Scientist: The target is an SGNH hydrolase-type esterase domain-containing protein from Micrococcales: MWDEWLPEYHVVNRGIGGETAAQVLERIDSVAYDPAAVFLLIGTNDLTLGYSIESITENVEKIIERVKELAPGAPIHVQSVMPRGPRWRQTVLRLNAAVSQVARRTGVQYIDLWPALEGVDGALKRNYTMDDLHLTGAGYRAWVEVLRPIMATVRRA

The starting binder is a nanobody: QVQLQESGGGLVQAGGSLRLSCAASGTSDWGSIEGWYRQAPGKEREFVAAIDPDGFTFYADSVKGRFTISRDNAKNTVYLQMNSLKPEDTAVYYCAVFEFYFFIIFFSLYWGQGTQVTVSS

Backbone model:
Amino acid sequence: MWDEWLPEYHVVNRGIGGETAAQVLERIDSVAYDPAAVFLLIGTNDLTLGYSIESITENVEKIIERVKELAPGAPIHVQSVMPRGPRWRQTVLRLNAAVSQVARRTGVQYIDLWPALEGVDGALKRNYTMDDLHLTGAGYRAWVEVLRPIMATVRRA
Amino acid sequence: QVQLQESGGGLVQAGGSLRLSCAASGTSDWGSIEGWYRQAPGKEREFVAAIDPDGFTFYADSVKGRFTISRDNAKNTVYLQMNSLKPEDTAVYYCAVFEFYFFIIFFSLYWGQGTQVTVSS
Repeated sequence: MWDEWLPEYHVVNRGIGGETAAQVLERIDSVAYDPAAVFLLIGTNDLTLGYSIESITENVEKIIERVKELAPGAPIHVQSVMPRGPRWRQTVLRLNAAVSQVARRTGVQYIDLWPALEGVDGALKRNYTMDDLHLTGAGYRAWVEVLRPIMATVRRA
Repeated sequence: QVQLQESGGGLVQAGGSLRLSCAASGTSDWGSIEGWYRQAPGKEREFVAAIDPDGFTFYADSVKGRFTISRDNAKNTVYLQMNSLKPEDTAVYYCAVFEFYFFIIFFSLYWGQGTQVTVSS
């Protein structure tokens, strides 16, 4: 219904799938080998399901270590969990601080998405979401704009 | 395994046009963003243009209005139409494919080999 009324929202499921960090870890071996770089954004569904920040970041670290084995030499970029509604602000920021620390410990790159995506009080900008979680087409495009200059720095492996 | 085959580069006089092509194979069912970056001698590689799975396009400010990215889904080929070329457009142009896995949760970047574009004054 919403997609019919606001055509820019007809791609609302483009953003985040339903996977937890543990589920991604279980499936990570299906990643194609020999890429120039790898990008990961995970954790928001874990928060929804009540997993602790410690549990989430432990699994993120395991994912990173497995990717290093599967795609040796490819730089890995871990992205901040995107803004959600205001009640999630503190929790998401704490998760992102912990994920940033995992990135530093494991020697991988960290991408902060918040300057481009945050509207008011830890929420996504209004036109980037219909439900404070999933990106509209406009939100997706803002995310791509953050990534495109970073991608320019990636060399062939 | 994603494989990229570029073509269409060459030498052209300022004000002229070229059309670059990038044929992709081995892509996933999750979709991809396809695009072009360029690198001039002694400079950092920079973004030129991209097209997403829904056909929405992105351009660097320096090429807006002169370059057009498009895709032929039947041929799995992305095109960059470059009009009103300037000597500043001289660079090696690289096809880039960002292959998604699990929507945006995980994705991998692949580069083509590059094709030289030279714009003479």

Where do they meet?

Colleague: Every structure and binding outcome here is a computed prediction, not an assay result. Numbering runs sequentially along each chain, without an antibody scheme.

The binder's CDR3 loop lies along a target strand, making backbone hydrogen bonds to the target's Ala36, Ala37, Phe39 and Leu41. CDR2 and the framework rest against the target's helical stretch from Tyr140 to Ala152.

Scientist: The first candidate has methionine in place of Phe107, a CDR3 residue that bonds to the backbone of target Phe39 and touches Phe39, Trp143 and Leu147. What happens?

Colleague: It is predicted to bind more tightly and becomes the incumbent. Methionine keeps everything except the contact with target Leu147, which binder Phe98 picks up. A flexible chain may let these neighbours settle together more easily.

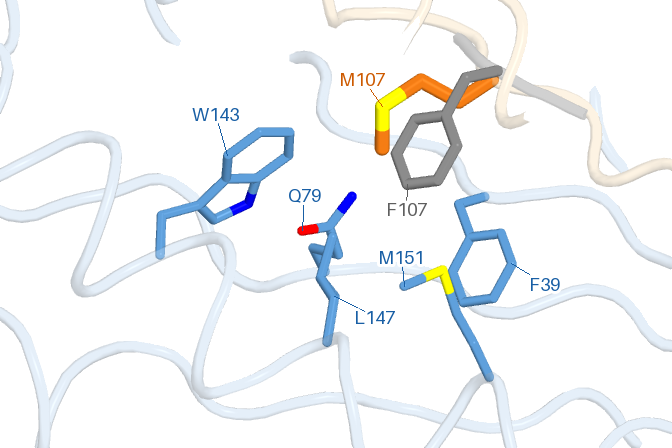
Methionine (new, orange) in place of Phe107 (old, gray), with target residues including Phe39, Trp143 and Leu147 in blue. The close-ups each come from a single predicted structure, whose polar contacts are dashed; the text counts only contacts that most of the models share.

Scientist: What about isoleucine in place of Tyr110? The tyrosine rests on target Pro35 and hydrogen-bonds to the backbone of target Tyr33.

Colleague: Predicted binding is weaker, so tyrosine stays. Isoleucine finds no lasting contact with the target, probably because it lacks both the ring's reach and the hydroxyl.

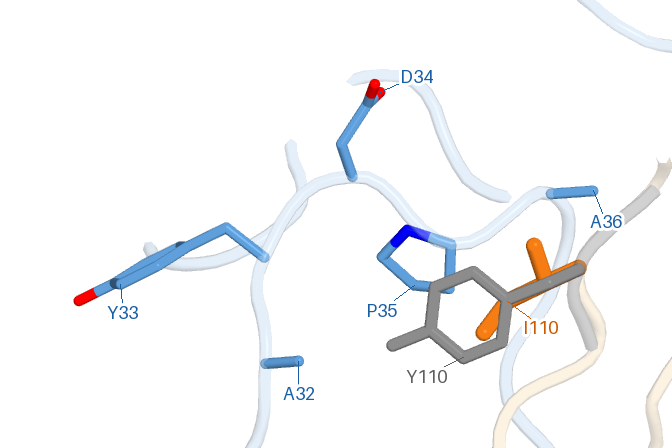
Isoleucine in place of Tyr110, near target Tyr33 and Pro35.

Scientist: And valine in place of Ile105, which touches target Gly17, Glu19 and Ile42 and pairs with the backbone of Leu41?

Colleague: The prediction is essentially unchanged, and the incumbent stands. Valine retains the backbone bond and the Ile42 contact, suggesting that isoleucine's extra carbon adds little.

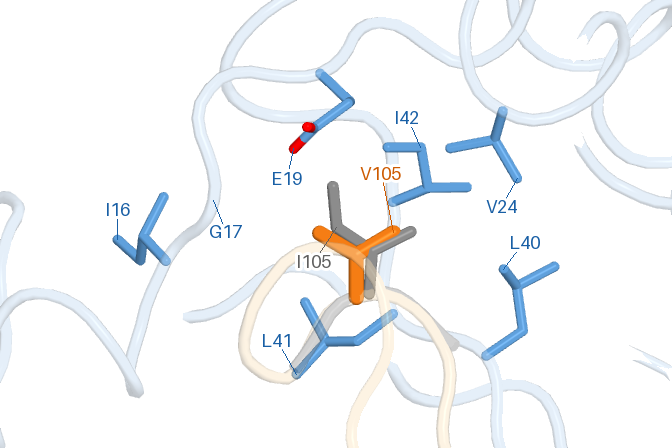
Valine in place of Ile105, near target Gly17, Glu19, Leu41 and Ile42.

Scientist: This candidate has aspartate in place of Phe98 and lysine in place of Met107. Phe98 contacts target Phe39, Leu147 and Met151, while Met107 lies against Phe39 and Trp143.

Colleague: It is predicted to bind far more weakly, and neither mutation is kept. The binder has no reliable placement on the target. Burying charges in a hydrophobic patch is the likely cost, though the two effects cannot be separated.

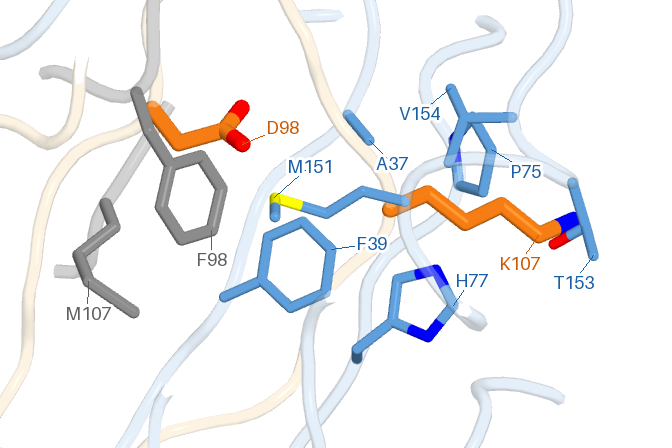
Aspartate in place of Phe98 and lysine in place of Met107, overlaid on the earlier pose near target Phe39 and Met151.

Scientist: Binder Leu109 bonds to the backbone of target Ala36 and Ala37 and nestles against Ala37 and Val154. How does serine fare in its place?

Colleague: Modelled binding is much weaker, so leucine remains. No trustworthy arrangement of the complex emerges. A small polar side chain presumably leaves this nonpolar surface poorly covered.

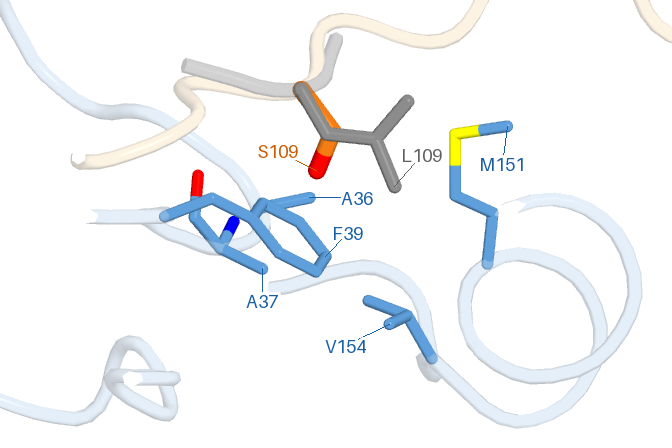
Serine in place of Leu109, overlaid on the earlier pose near target Ala37 and Val154.

Scientist: And isoleucine in place of Leu109, facing those same target residues?

Colleague: This too is predicted to bind far more weakly and is dropped. Isoleucine keeps the backbone bonds and touches target Ala36, Ala37, Phe39 and Met151, but not Val154. Binder Phe98 also loses target Phe39 and Leu147. Branching next to the backbone may disturb the surrounding packing, so hydrophobicity alone seems insufficient.

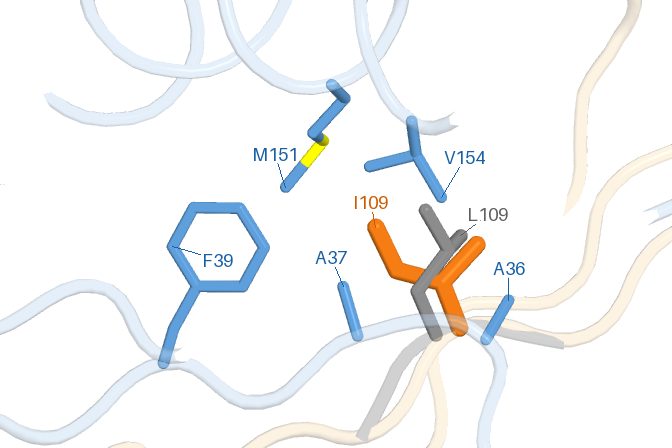
Isoleucine in place of Leu109, near target Ala37, Phe39, Met151 and Val154.

Scientist: What about serine in place of Phe100, which touches target Arg14, together with histidine in place of Leu109, beside target Ala37 and Val154?

Colleague: Expected binding falls sharply, and the incumbent holds. The binder's position is too uncertain to read contacts from. Histidine's polar ring may suit that surface poorly, but losing Phe100 could also matter.

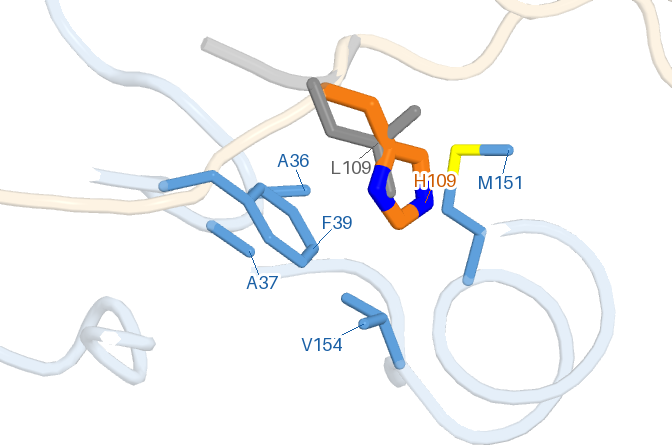
Histidine in place of Leu109, overlaid on the earlier pose near target Ala37 and Val154.

Scientist: Next is leucine in place of Phe98, whose ring meets target Phe39, Leu147 and Met151.

Colleague: Tighter binding is predicted, making this the incumbent, with Leu98 and Met107. Leucine still reaches Phe39 and Met151, and binder Asp52 gains a salt bridge to target Arg14. A smaller hydrophobic side chain may fit this crowded patch more comfortably.

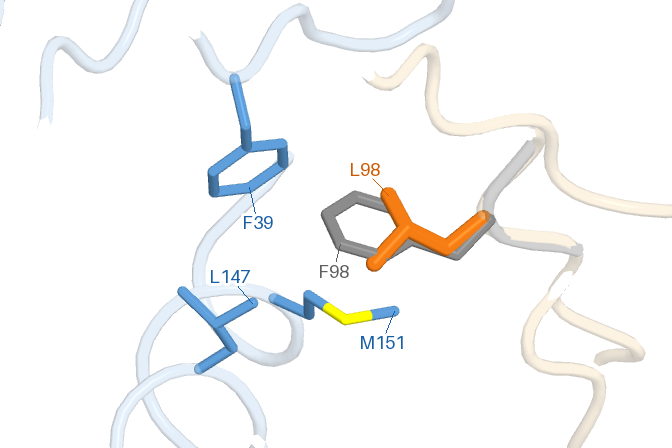
Leucine in place of Phe98, near target Phe39, Leu147 and Met151.

Scientist: Binder Tyr101 leans on target Val31. What does phenylalanine do in its place?

Colleague: Predicted binding hardly moves, so Tyr101 stays. The ring still meets Val31, which suggests the hydroxyl is dispensable. Target Arg14 trades contacts with binder Asp52 and Asp54 for one with Phe103.

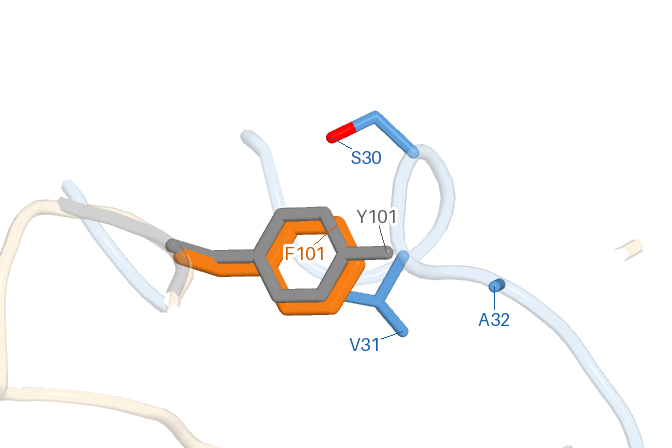
Phenylalanine in place of Tyr101, near target Val31.

Scientist: In CDR1, what about proline in place of Ile33, which only grazes target Tyr140, Trp143 and Val144?

Colleague: That candidate is predicted to bind far more weakly and is set aside. Proline makes no persistent contact, and the binder shifts: its Tyr37 loses target Met151, and its Asp52 loses target Arg14 and Tyr140. Proline restricts the backbone and lacks an amide hydrogen, so it may distort the structure supporting those contacts.

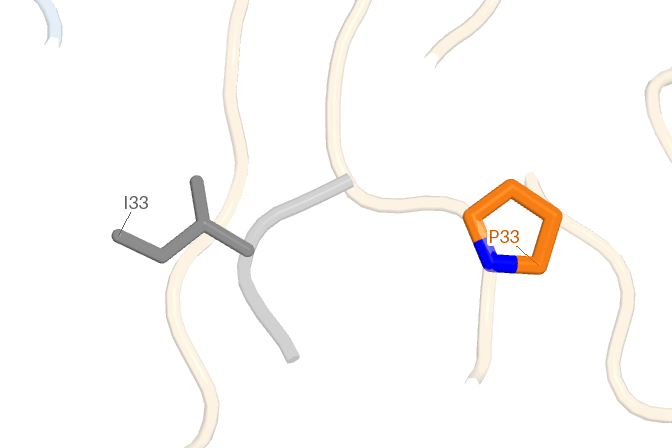
Proline in place of Ile33, with the old binder overlaid on the new pose.

Scientist: And valine in place of Phe103, which covers target Gly15, Ile16 and Gly17?

Colleague: Computed binding is about level, leaving the incumbent as it is. Valine covers the same stretch and also touches target Arg14, so an aromatic ring appears unnecessary here.

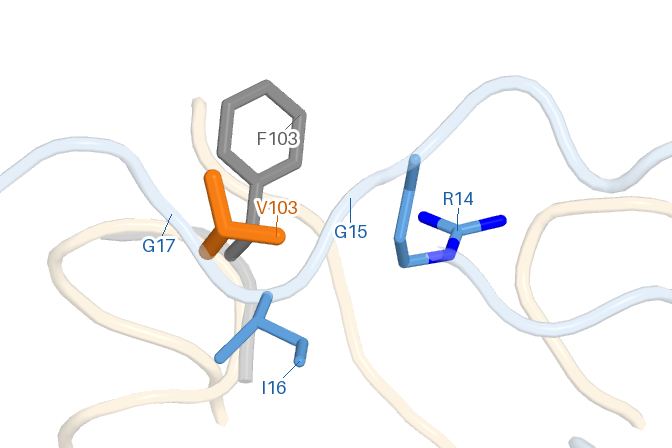
Valine in place of Phe103, near target Arg14 through Gly17.

Scientist: What about tyrosine in place of Ile33, with its faint contacts to target Tyr140, Trp143 and Val144?

Colleague: It is predicted to bind about as tightly, and isoleucine is retained. Tyrosine presses against target Val144 and Met151 and hydrogen-bonds to Arg148. Losses elsewhere may offset this, including binder Asp52's salt bridge and binder Phe58's contact with Val144.

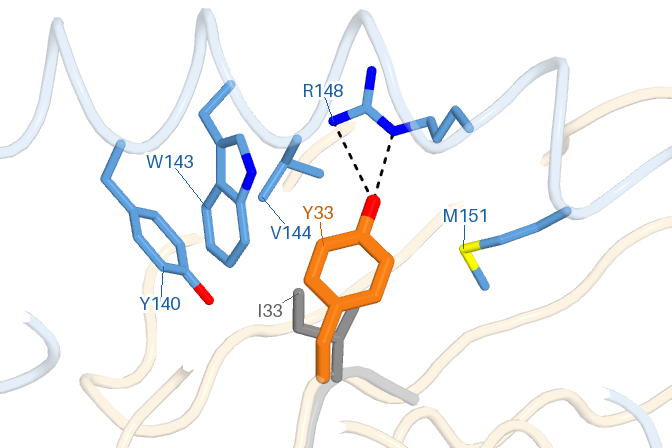
Tyrosine in place of Ile33, near target Val144, Arg148 and Met151.

Scientist: How about tyrosine in place of Met107, which sits against target Phe39 and Trp143?

Colleague: There is no clear change in predicted binding, so methionine stays. Tyrosine keeps those contacts and the backbone bond, reaches target Leu147 and hydrogen-bonds to target Gln79. Additional contacts need not bring a net gain.

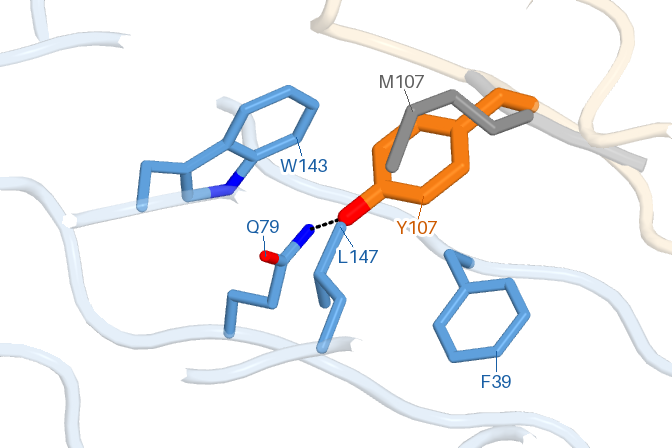
Tyrosine in place of Met107, near target Phe39, Gln79, Trp143 and Leu147.

Scientist: And phenylalanine in place of Met107, restoring the starting residue against target Phe39 and Trp143, now alongside binder Leu98?

Colleague: It is predicted to bind far more weakly, and Met107 is kept. The ring touches the same target residues as tyrosine but cannot hydrogen-bond to Gln79. Perhaps a ring carries a cost here that tyrosine's hydroxyl repays, although the contacts do not explain so large a drop.

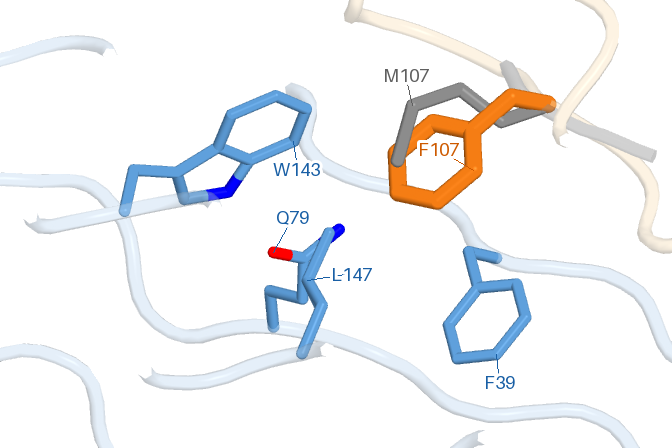
Phenylalanine in place of Met107, near target Phe39, Gln79, Trp143 and Leu147.

Scientist: Another candidate has serine in place of Ile105 and methionine in place of Leu109. In the incumbent, Ile105 touches target Ile16, Gly17, Glu19 and Ile42, while Leu109 touches target Ala37, Met151 and Val154.

Colleague: It is predicted to bind more tightly, and both mutations are carried forward. Serine keeps only the backbone bond to target Leu41. Methionine preserves leucine's bonds and contacts and adds target Phe39. Its long, unbranched chain may fill that surface better, but neither mutation appears alone, so neither can take the credit.

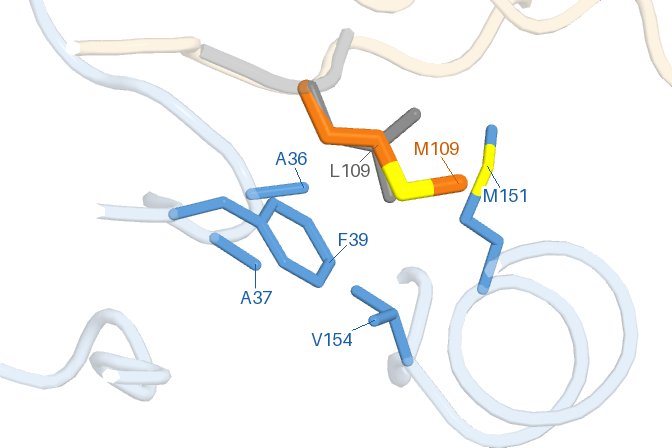
Methionine in place of Leu109, near target Ala37, Phe39, Met151 and Val154.

Scientist: Which design is best overall?

Colleague: That one, carrying Leu98, Ser105, Met107 and Met109. It is predicted to bind far more tightly than the start, with a confidently modelled interface. Its sequence is: QVQLQESGGGLVQAGGSLRLSCAASGTSDWGSIEGWYRQAPGKEREFVAAIDPDGFTFYADSVKGRFTISRDNAKNTVYLQMNSLKPEDTAVYYCAVLEFYFFISFMSMYWGQGTQVTVSS

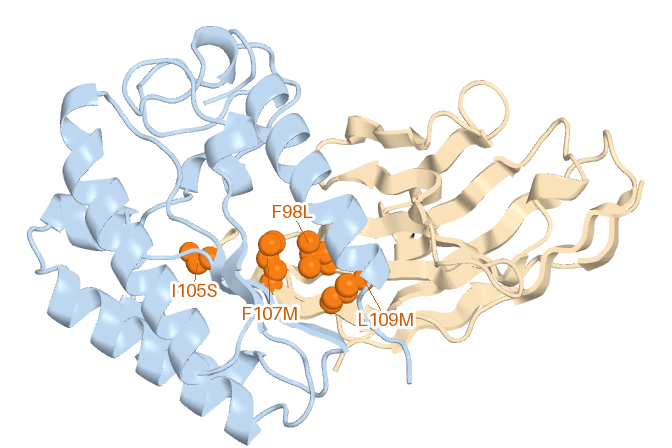
The final complex, with the target pale blue, the binder pale orange and the side chains that differ from the start as orange spheres.

Scientist: So what does this target want from a binder?

Colleague: The predictions favor a CDR3 whose positions 105, 107 and 109 pair with the target backbone between Ala36 and Leu41. Around target Phe39, they favor adaptable hydrophobic side chains: leucine at binder position 98, methionine at 107, where tyrosine does about as well, and methionine or leucine at 109. Binder Tyr110 is worth keeping for its ring and hydroxyl. Binder Phe106, Tyr37 and Trp111 also line the interface, though no candidate tests them.

There is more freedom at binder positions 101, 103 and 105, which accept smaller side chains. The predictions disfavor charges at 98 and 107 together, phenylalanine at 107, serine or isoleucine at 109, possibly histidine there too, and proline at 33.